Substitutions in a minibinder against a Gilvibacter 4'-phosphopantetheinyl transferase domain-containing protein

Target sequence: MIGNDVVDLTISEFKSEQRFWRYANKMCSASEQAQFGVFEARDISIWRFWSLKEAAFKAAVRLGYAEDFSPSRTQVVLLDNTQSKISLGDLEFLGISELSGDCLYAEVRHCSAALKKVSRRSADNPRAIEYKGCLPYVSMGRDTLYPASLSHHGKYYRLIYWSA

Starting binder sequence: GDSLFDFFFSFFFSAFFALFDVLSGKPGNVEAVFDPSTFSRFKWSVKMMTKEEFEEFLEMLKKNPLFRKLPKRYKEVLDKRR

In silico complex, binder last:
């Protein structure tokens, strides 16, 4: 399963050092905080961890993960400024993230062999967006509904879907 | 802009924009507000706020014309936090 998240950095500034660290301590483990500033500025690093954790939770829910969202239960290791490994309980994900201007965007996918057959696609002009059991699906000019992930922050909106 | 609004926007928008996108009538339907991931992230966000952050967040929510459409379970979380 795939999940996504987008962060508009123009509306994501911390107003003080105290606020930054208060939220960093709630959002990230000590080992994750040790990666702040290694590949990019610290204030961008925290949002990269956040976006990967949110994307992973969205993917996990599709896989039957039943616990509430808790960033402290999600562990992220940044491999470089693009690639990451994520774990949440027994689930493992590969993450890809990118910064383009002020848009930080993350996608994760489960490491199962079944997902090797799946193509990820952008849904710029969906014919319809439907929810089945609170999970989003899209129709793209054909009769088939594809599983989808939707994310919106500030001026940025990302809707993706996947198919075999 | 207003630094207090910028602070609240920076921390909670991915969960709240998904909620307000559905409530605003963007492509999709109202049933998305029952998405377990959206509600779970909302609960976490409200739990992590200070009292001052929460009060400013609540005032921002009340100014949004979609606040009256907020599902009961979300309003219950806000009421318990008070």
């Amino acid at each position: 399963m795939i999940g996504n998240d987008v962060v508009d950095l123009t509306i994501s500034e911390f107003k003080s050092e105290q606020r930054f660290w208060r939220y960093a301590n709630k959002m990230c483990s000590a080992s994750e905080q040790a990666q702040f500033g290694v590949f990019e500025a610290r204030d961008i690093s925290i949002w990269r961890f956040w976006s990967l954790k949110e994307a992973a939770f969205k993917a996990a829910v599709r896989l039957g993960y039943a616990e509430d969202f808790s960033p402290s239960r999600t562990q992220v290791v940044l491999l470089d400024n693009t690639q990451s490994k994520i774990s949440l309980g027994d689930l493992e994900f590969l993450g890809i993230s990118e910064l383009s201007g002020d848009c930080l965007y993350a996608e994760v996918r489960h490491c199962s062999a079944a997902l090797k057959k799946v193509s990820r696609r952008s849904a710029d002009n969906p014919r319809a967006i439907e929810y089945k059991g609170c999970l989003p699906y899209v129709s793209m000019g054909r009769d088939t509904l594809y599983p989808a992930s939707l994310s919106h922050h500030g001026k940025y909106y990302r809707l993706i879907y996947w198919s075999a | 802009g207003d630094s207090l609004f910028d602070f609240f926007f920076s921390f909670f928008f991915s969960a709240f924009f998904a909620l307000f996108d559905v409530l605003s009538g963007k492509p999709g339907n109202v049933e998305a507000v029952f998405d377990p991931s959206t509600f779970s992230r909302f609960k976490w966000s409200v739990k992590m706020m200070t009292k001052e952050e929460f009060e400013e967040f609540l005032e921002m929510l009340k100014k949004n014309p979609l606040f009256r459409k907020l599902p009961k379970r979300y309003k219950e979380v806000l009421d318990k936090r008070r």

The target was a 4'-phosphopantetheinyl transferase domain-containing protein from an unclassified Gilvibacter. The 82-residue binder engaged it mainly through helices 2 and 4, at a site where hydrophobic target residues (Tyr23, Met27, Trp50, Phe57, Phe69) lay among charged ones (Arg22, Lys26, Glu54, Lys58, Asp68). All complexes were modeled, and the binding outcomes drawn from them were predictions, not measurements.

1. The binder mutant F17S, N29D, A32K ranked level with the starting design, which remained the baseline. Ser17 and Asp29 gave up faint contacts with target His152, Glu130 and Tyr131, and Lys32 only grazed the Tyr131 ring on which binder Ala32 had rested. These contacts appeared to contribute little.

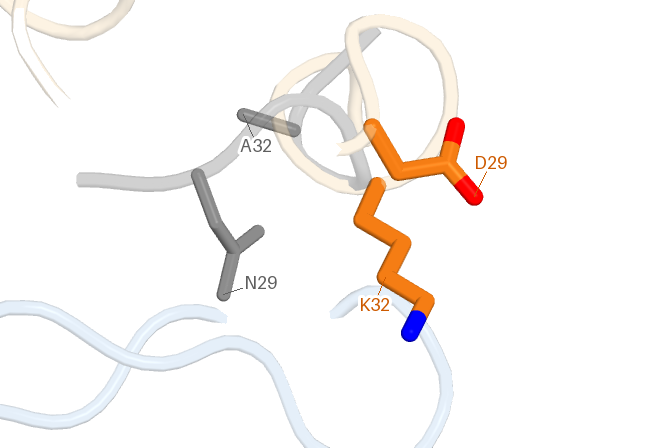
A32K and N29D, with the old binder superposed on the new pose, old side chains in gray and new in orange; target residues, otherwise blue, are too distant to appear. The close-ups each come from a single predicted structure, whose polar contacts are dashed; the text follows the consensus of the predictions, so the two can differ.

2. F7Q, F17Y, D21N and E53R together ranked far lower, and the mutant could not be reliably placed on the target. In the baseline, binder Asp21 hydrogen-bonded to target His152, while binder Glu53 paired with target Arg22 and hydrogen-bonded to Tyr23. An arginine facing Arg22 may have been repelled, although no substitution was isolated.

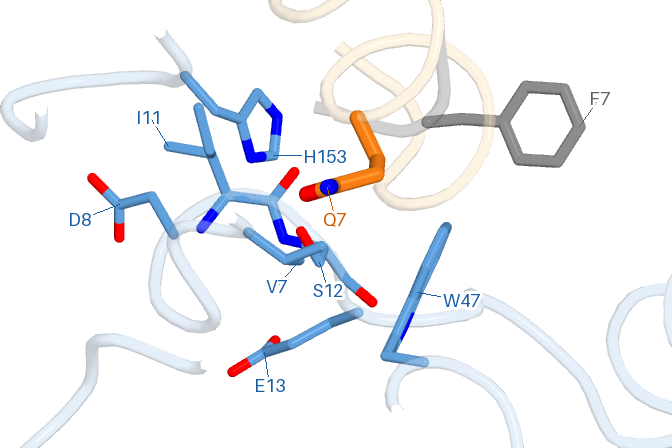
F7Q, with the mutant superposed on the earlier pose, near target Ile11, Ser12, Glu13 and Trp47.

3. The predicted effect of F13Y, F17T and F34I was neutral. Marginal contacts became fuller: Tyr13 lay against target Ile11, His153 and Gly154, Thr17 against target His152, and Ile34 against target Tyr131 and Cys134. The added packing brought no evident advantage.

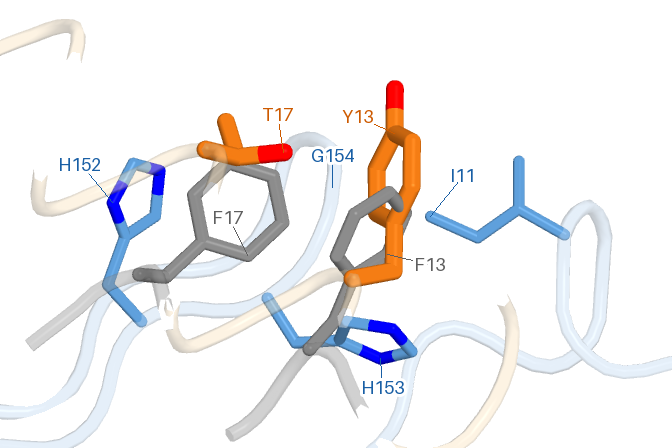
F13Y and F17T with target Ile11, His152, His153 and Gly154.

4. F11I left the ranking essentially unchanged. Binder Phe11 had rested on target Tyr23 and Met27, whereas isoleucine met target Trp47, so one hydrophobic contact plausibly replaced another. Binder Ser40 also lost its hydrogen bond to the backbone of target Phe69.

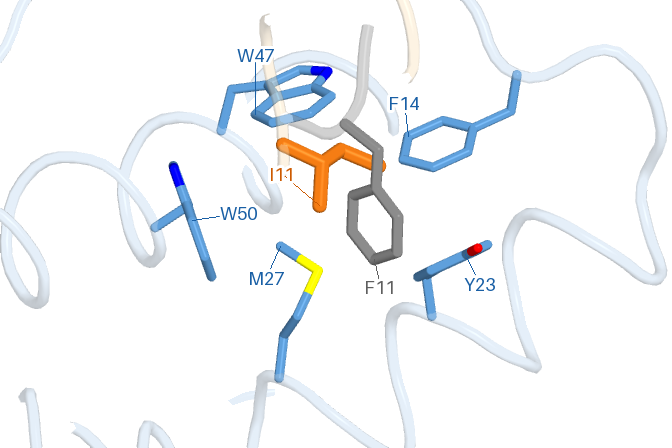
F11I among target Phe14, Tyr23, Met27, Trp47 and Trp50.

5. Combining F11M, F13H, S14K and D21I made no appreciable difference to the ranking. Lys14 settled against target His152 and His153, but Ile21 lost the hydrogen bond to His152, Met11 left target Tyr23 and Met27, and His13 had no lasting partner. Gains and losses may have canceled.

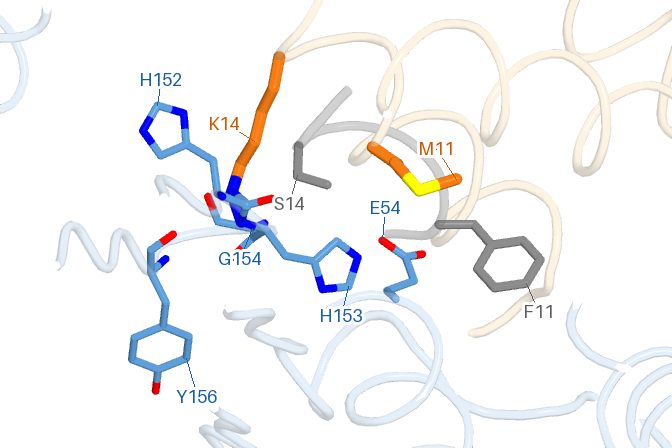
S14K and F11M, with the old binder superposed on the new pose, near target Glu54, His152 and His153.

6. F17N alone was also neutral. The pose shifted and a glancing contact with target His152 disappeared, suggesting that the binder did not need an aromatic ring here.

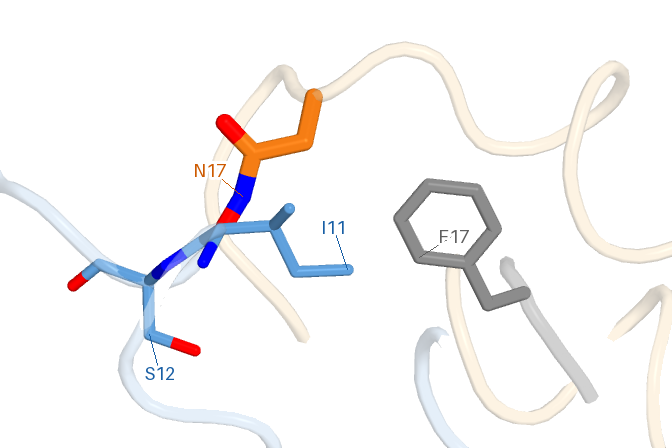
F17N, with the old binder superposed on the new pose, near target Ile11 and Ser12.

7. The mutant F13R, F17S, G28P, R41F ranked higher and became the baseline. Where binder Phe13 had only brushed target His152, arginine formed a salt bridge with target Asp5, hydrogen-bonded to the Val6 backbone and lay along Val7 and His153. Binder Phe41 surrendered a salt bridge to target Glu54 but stayed against Phe57 and Phe69, and it removed a positive charge from beside Lys58. Either substitution could explain the gain, whereas Ser17 and Pro28 made little or no contact.

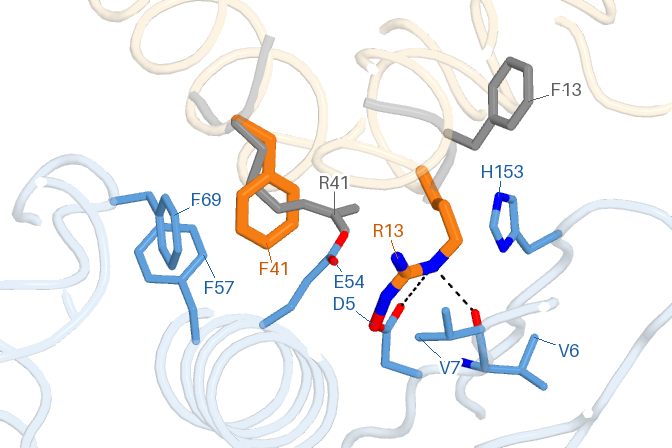
R41F and F13R with target Asp5, Val6, Val7, Glu54, Phe57, Phe69 and His153.

8. F8S with A18Q ranked alongside the new baseline and was not retained. Ser8 lost a slight contact with target Tyr23, while Gln18 added a hydrogen bond to the backbone of target Leu150, without net benefit.

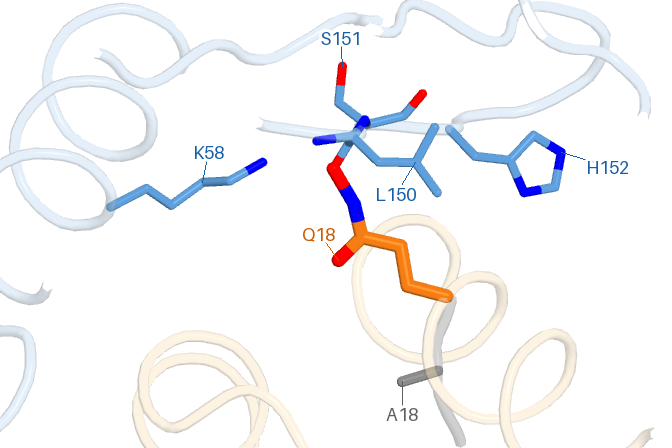
A18Q with target Lys58, Leu150, Ser151 and His152.

9. For S3D, S10A and S40A, the predicted effect was negative. The alanines kept their packing, but Ala10 lost hydrogen bonds to target Ser12 and the Ile11 backbone, and Ala40 those to target Asp68 and the Phe69 backbone. Removing both hydroxyls probably outweighed new salt bridges from binder Asp3 and Asp6 to target Lys15.

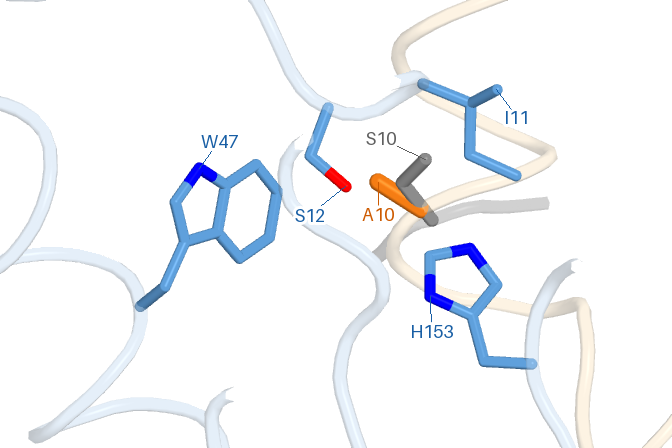
S10A with target Ile11, Ser12, Trp47 and His153.

10. The pair F11D and M48W ranked lower. Binder Phe11 had nestled among target Phe14, Tyr23, Met27 and Trp47, whereas aspartate scarcely reached Trp47, and the pose moved. Trp48 met target Lys26 as methionine had, so the likelier cause was the charge introduced at a hydrophobic patch.

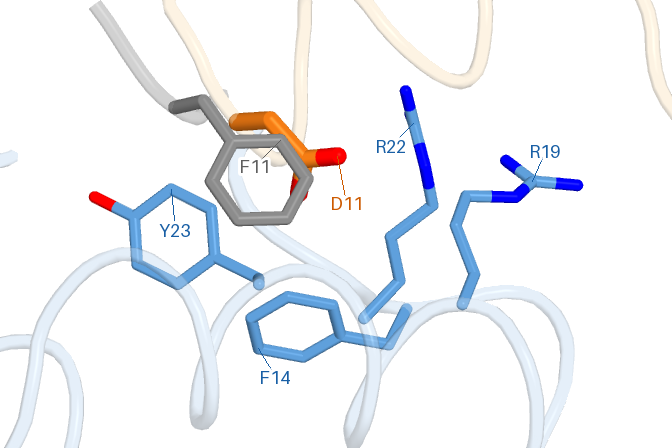
F11D, with the old binder superposed on the new pose, near target Phe14, Arg19, Arg22 and Tyr23.

11. K43R had a negative predicted effect. Arginine preserved the salt bridge to target Asp68 and added packing there, so the local contacts did not explain the result. Elsewhere, binder Glu53 lost its hydrogen bond to target Tyr23, but that had also happened in neutral mutant 5.

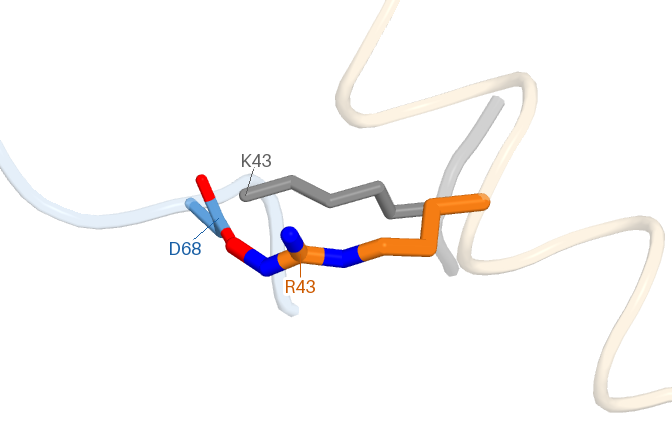
K43R beside target Asp68.

12. With S14K, M48E and T50D, the predicted effect was positive, and all three were carried forward. In a shifted pose, Lys14 replaced serine's hydrogen bond to target Glu54 with salt bridges to Glu54 and Asp5, and lay against Val7, Trp47 and His153. Binder Glu48 and Asp50 paired with target Lys26 and Arg19, respectively. Charge complementarity was the probable explanation; in mutant 5, Lys14 had formed neither bridge.

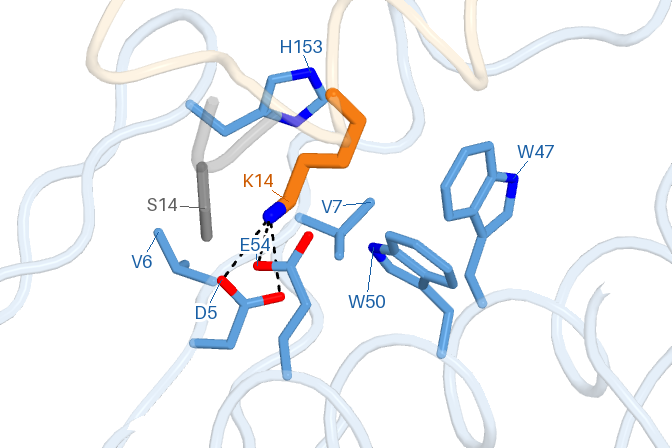
S14K, with the old binder superposed on the new pose, near target Asp5, Val7, Trp47, Glu54 and His153.

13. F8S on its own ranked higher and entered the baseline. Phenylalanine had lacked a stable partner, and serine only skimmed target Lys15. Binder Asp50 gained contact with target Arg22, while binder Pro36 lost target Cys134 and binder Ser40 its bond to target Asp68. These changes offered no clear explanation, and the neutral result of mutant 8 suggested that the benefit depended on the surrounding sequence.

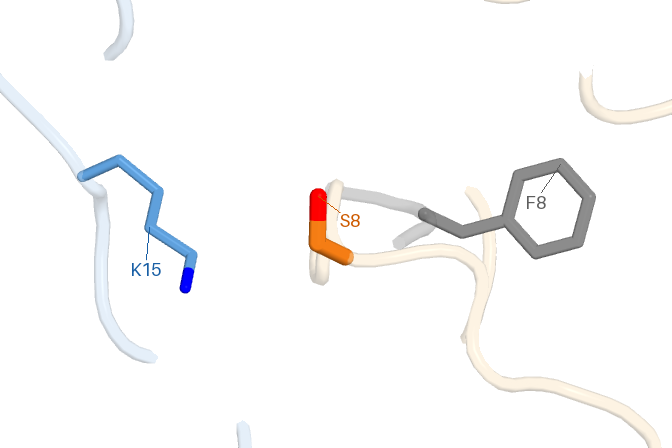
F8S beside target Lys15.

14. F11L and F20L together ranked higher and were retained. Leu11 kept phenylalanine's contacts with target Tyr23, Met27, Trp47 and Trp50, while position 20 remained without a steady partner. Binder Phe9 and Pro27 gained contacts with target Lys15 and Pro126, respectively, and binder Arg13 hydrogen-bonded to the backbone of target Ile11. Leucine may have fitted the patch better, but the substitutions were not separated.

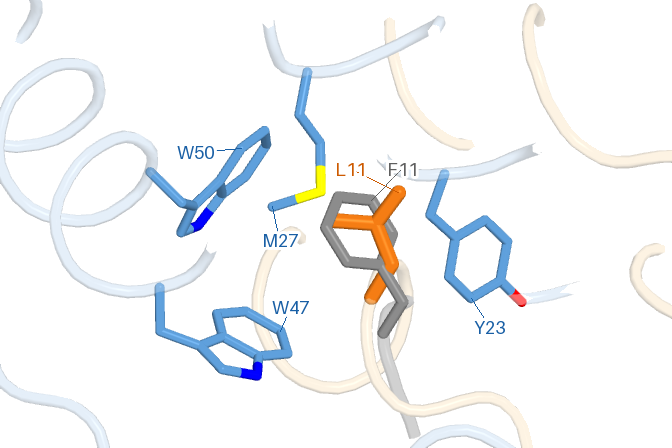
F11L among target Tyr23, Met27, Trp47 and Trp50.

15. S10A, P27L and E31N had a neutral predicted effect and were not kept. Ala10 lost a hydrogen bond to the backbone of target Glu13, Leu27 drew away from target Pro126 and Tyr157, and Asn31 stayed on target Tyr131. A new hydrogen bond from binder Asn29 to the backbone of target Ile129 may have compensated.

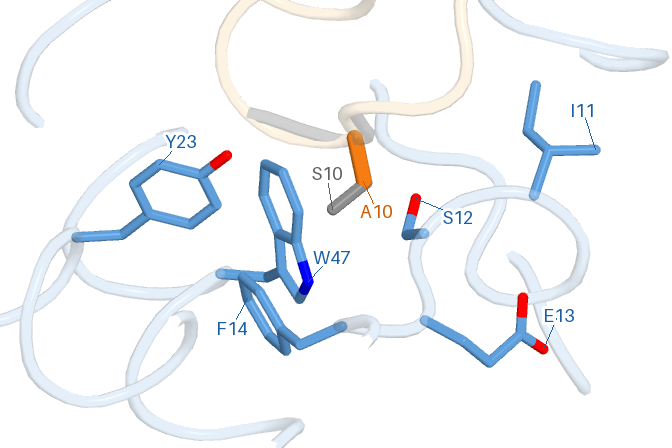
S10A with target Ile11, Ser12, Glu13 and Trp47.

The best design was mutant 14, which carried F8S, F11L, F13R, S14K, F17S, F20L, G28P, R41F, M48E and T50D. It ranked far higher than the start, and its interface was predicted with confidence.

Final binder sequence: GDSLFDFSFSLFRKAFSALLDVLSGKPPNVEAVFDPSTFSFFKWSVKEMDKEEFEEFLEMLKKNPLFRKLPKRYKEVLDKRR

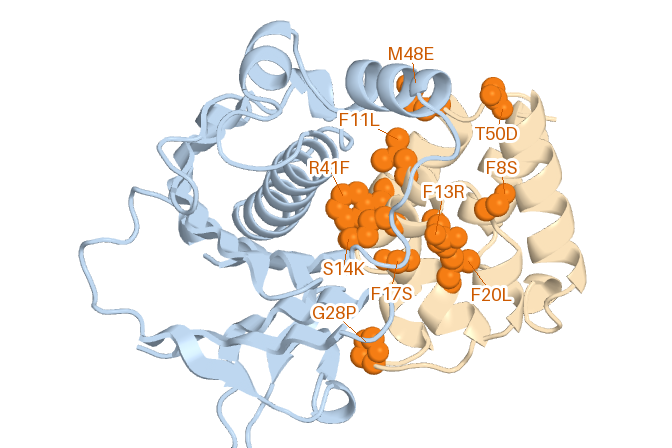
The final complex, with the target in pale blue, the binder in pale orange and side chains differing from the start as orange spheres.

The predictions favored a hydrophobic center: binder Leu11 against target Tyr23, Met27, Trp47 and Trp50, binder Phe41 against target Phe57 and Phe69, and binder Trp44, never varied, against target Trp50, Phe69 and Pro71. Around it they favored matched charges, with binder Lys14 facing target Asp5 and Glu54, binder Lys43 facing target Asp68, and acidic residues at binder positions 48, 50, 52 and 53 facing the target's Arg19, Arg22 and Lys26. In the final model, binder Ser8 hydrogen-bonded to target Lys15, and binder Ser10, Arg13 and Ser40 to the target backbone, while position 17 had tolerated several small polar residues.

The predictions disfavored arginine at binder position 43. With less certainty, because these substitutions came in combinations, they also argued against aspartate at 11, charge reversal at 53, and removing the hydroxyls at 10 and 40 together.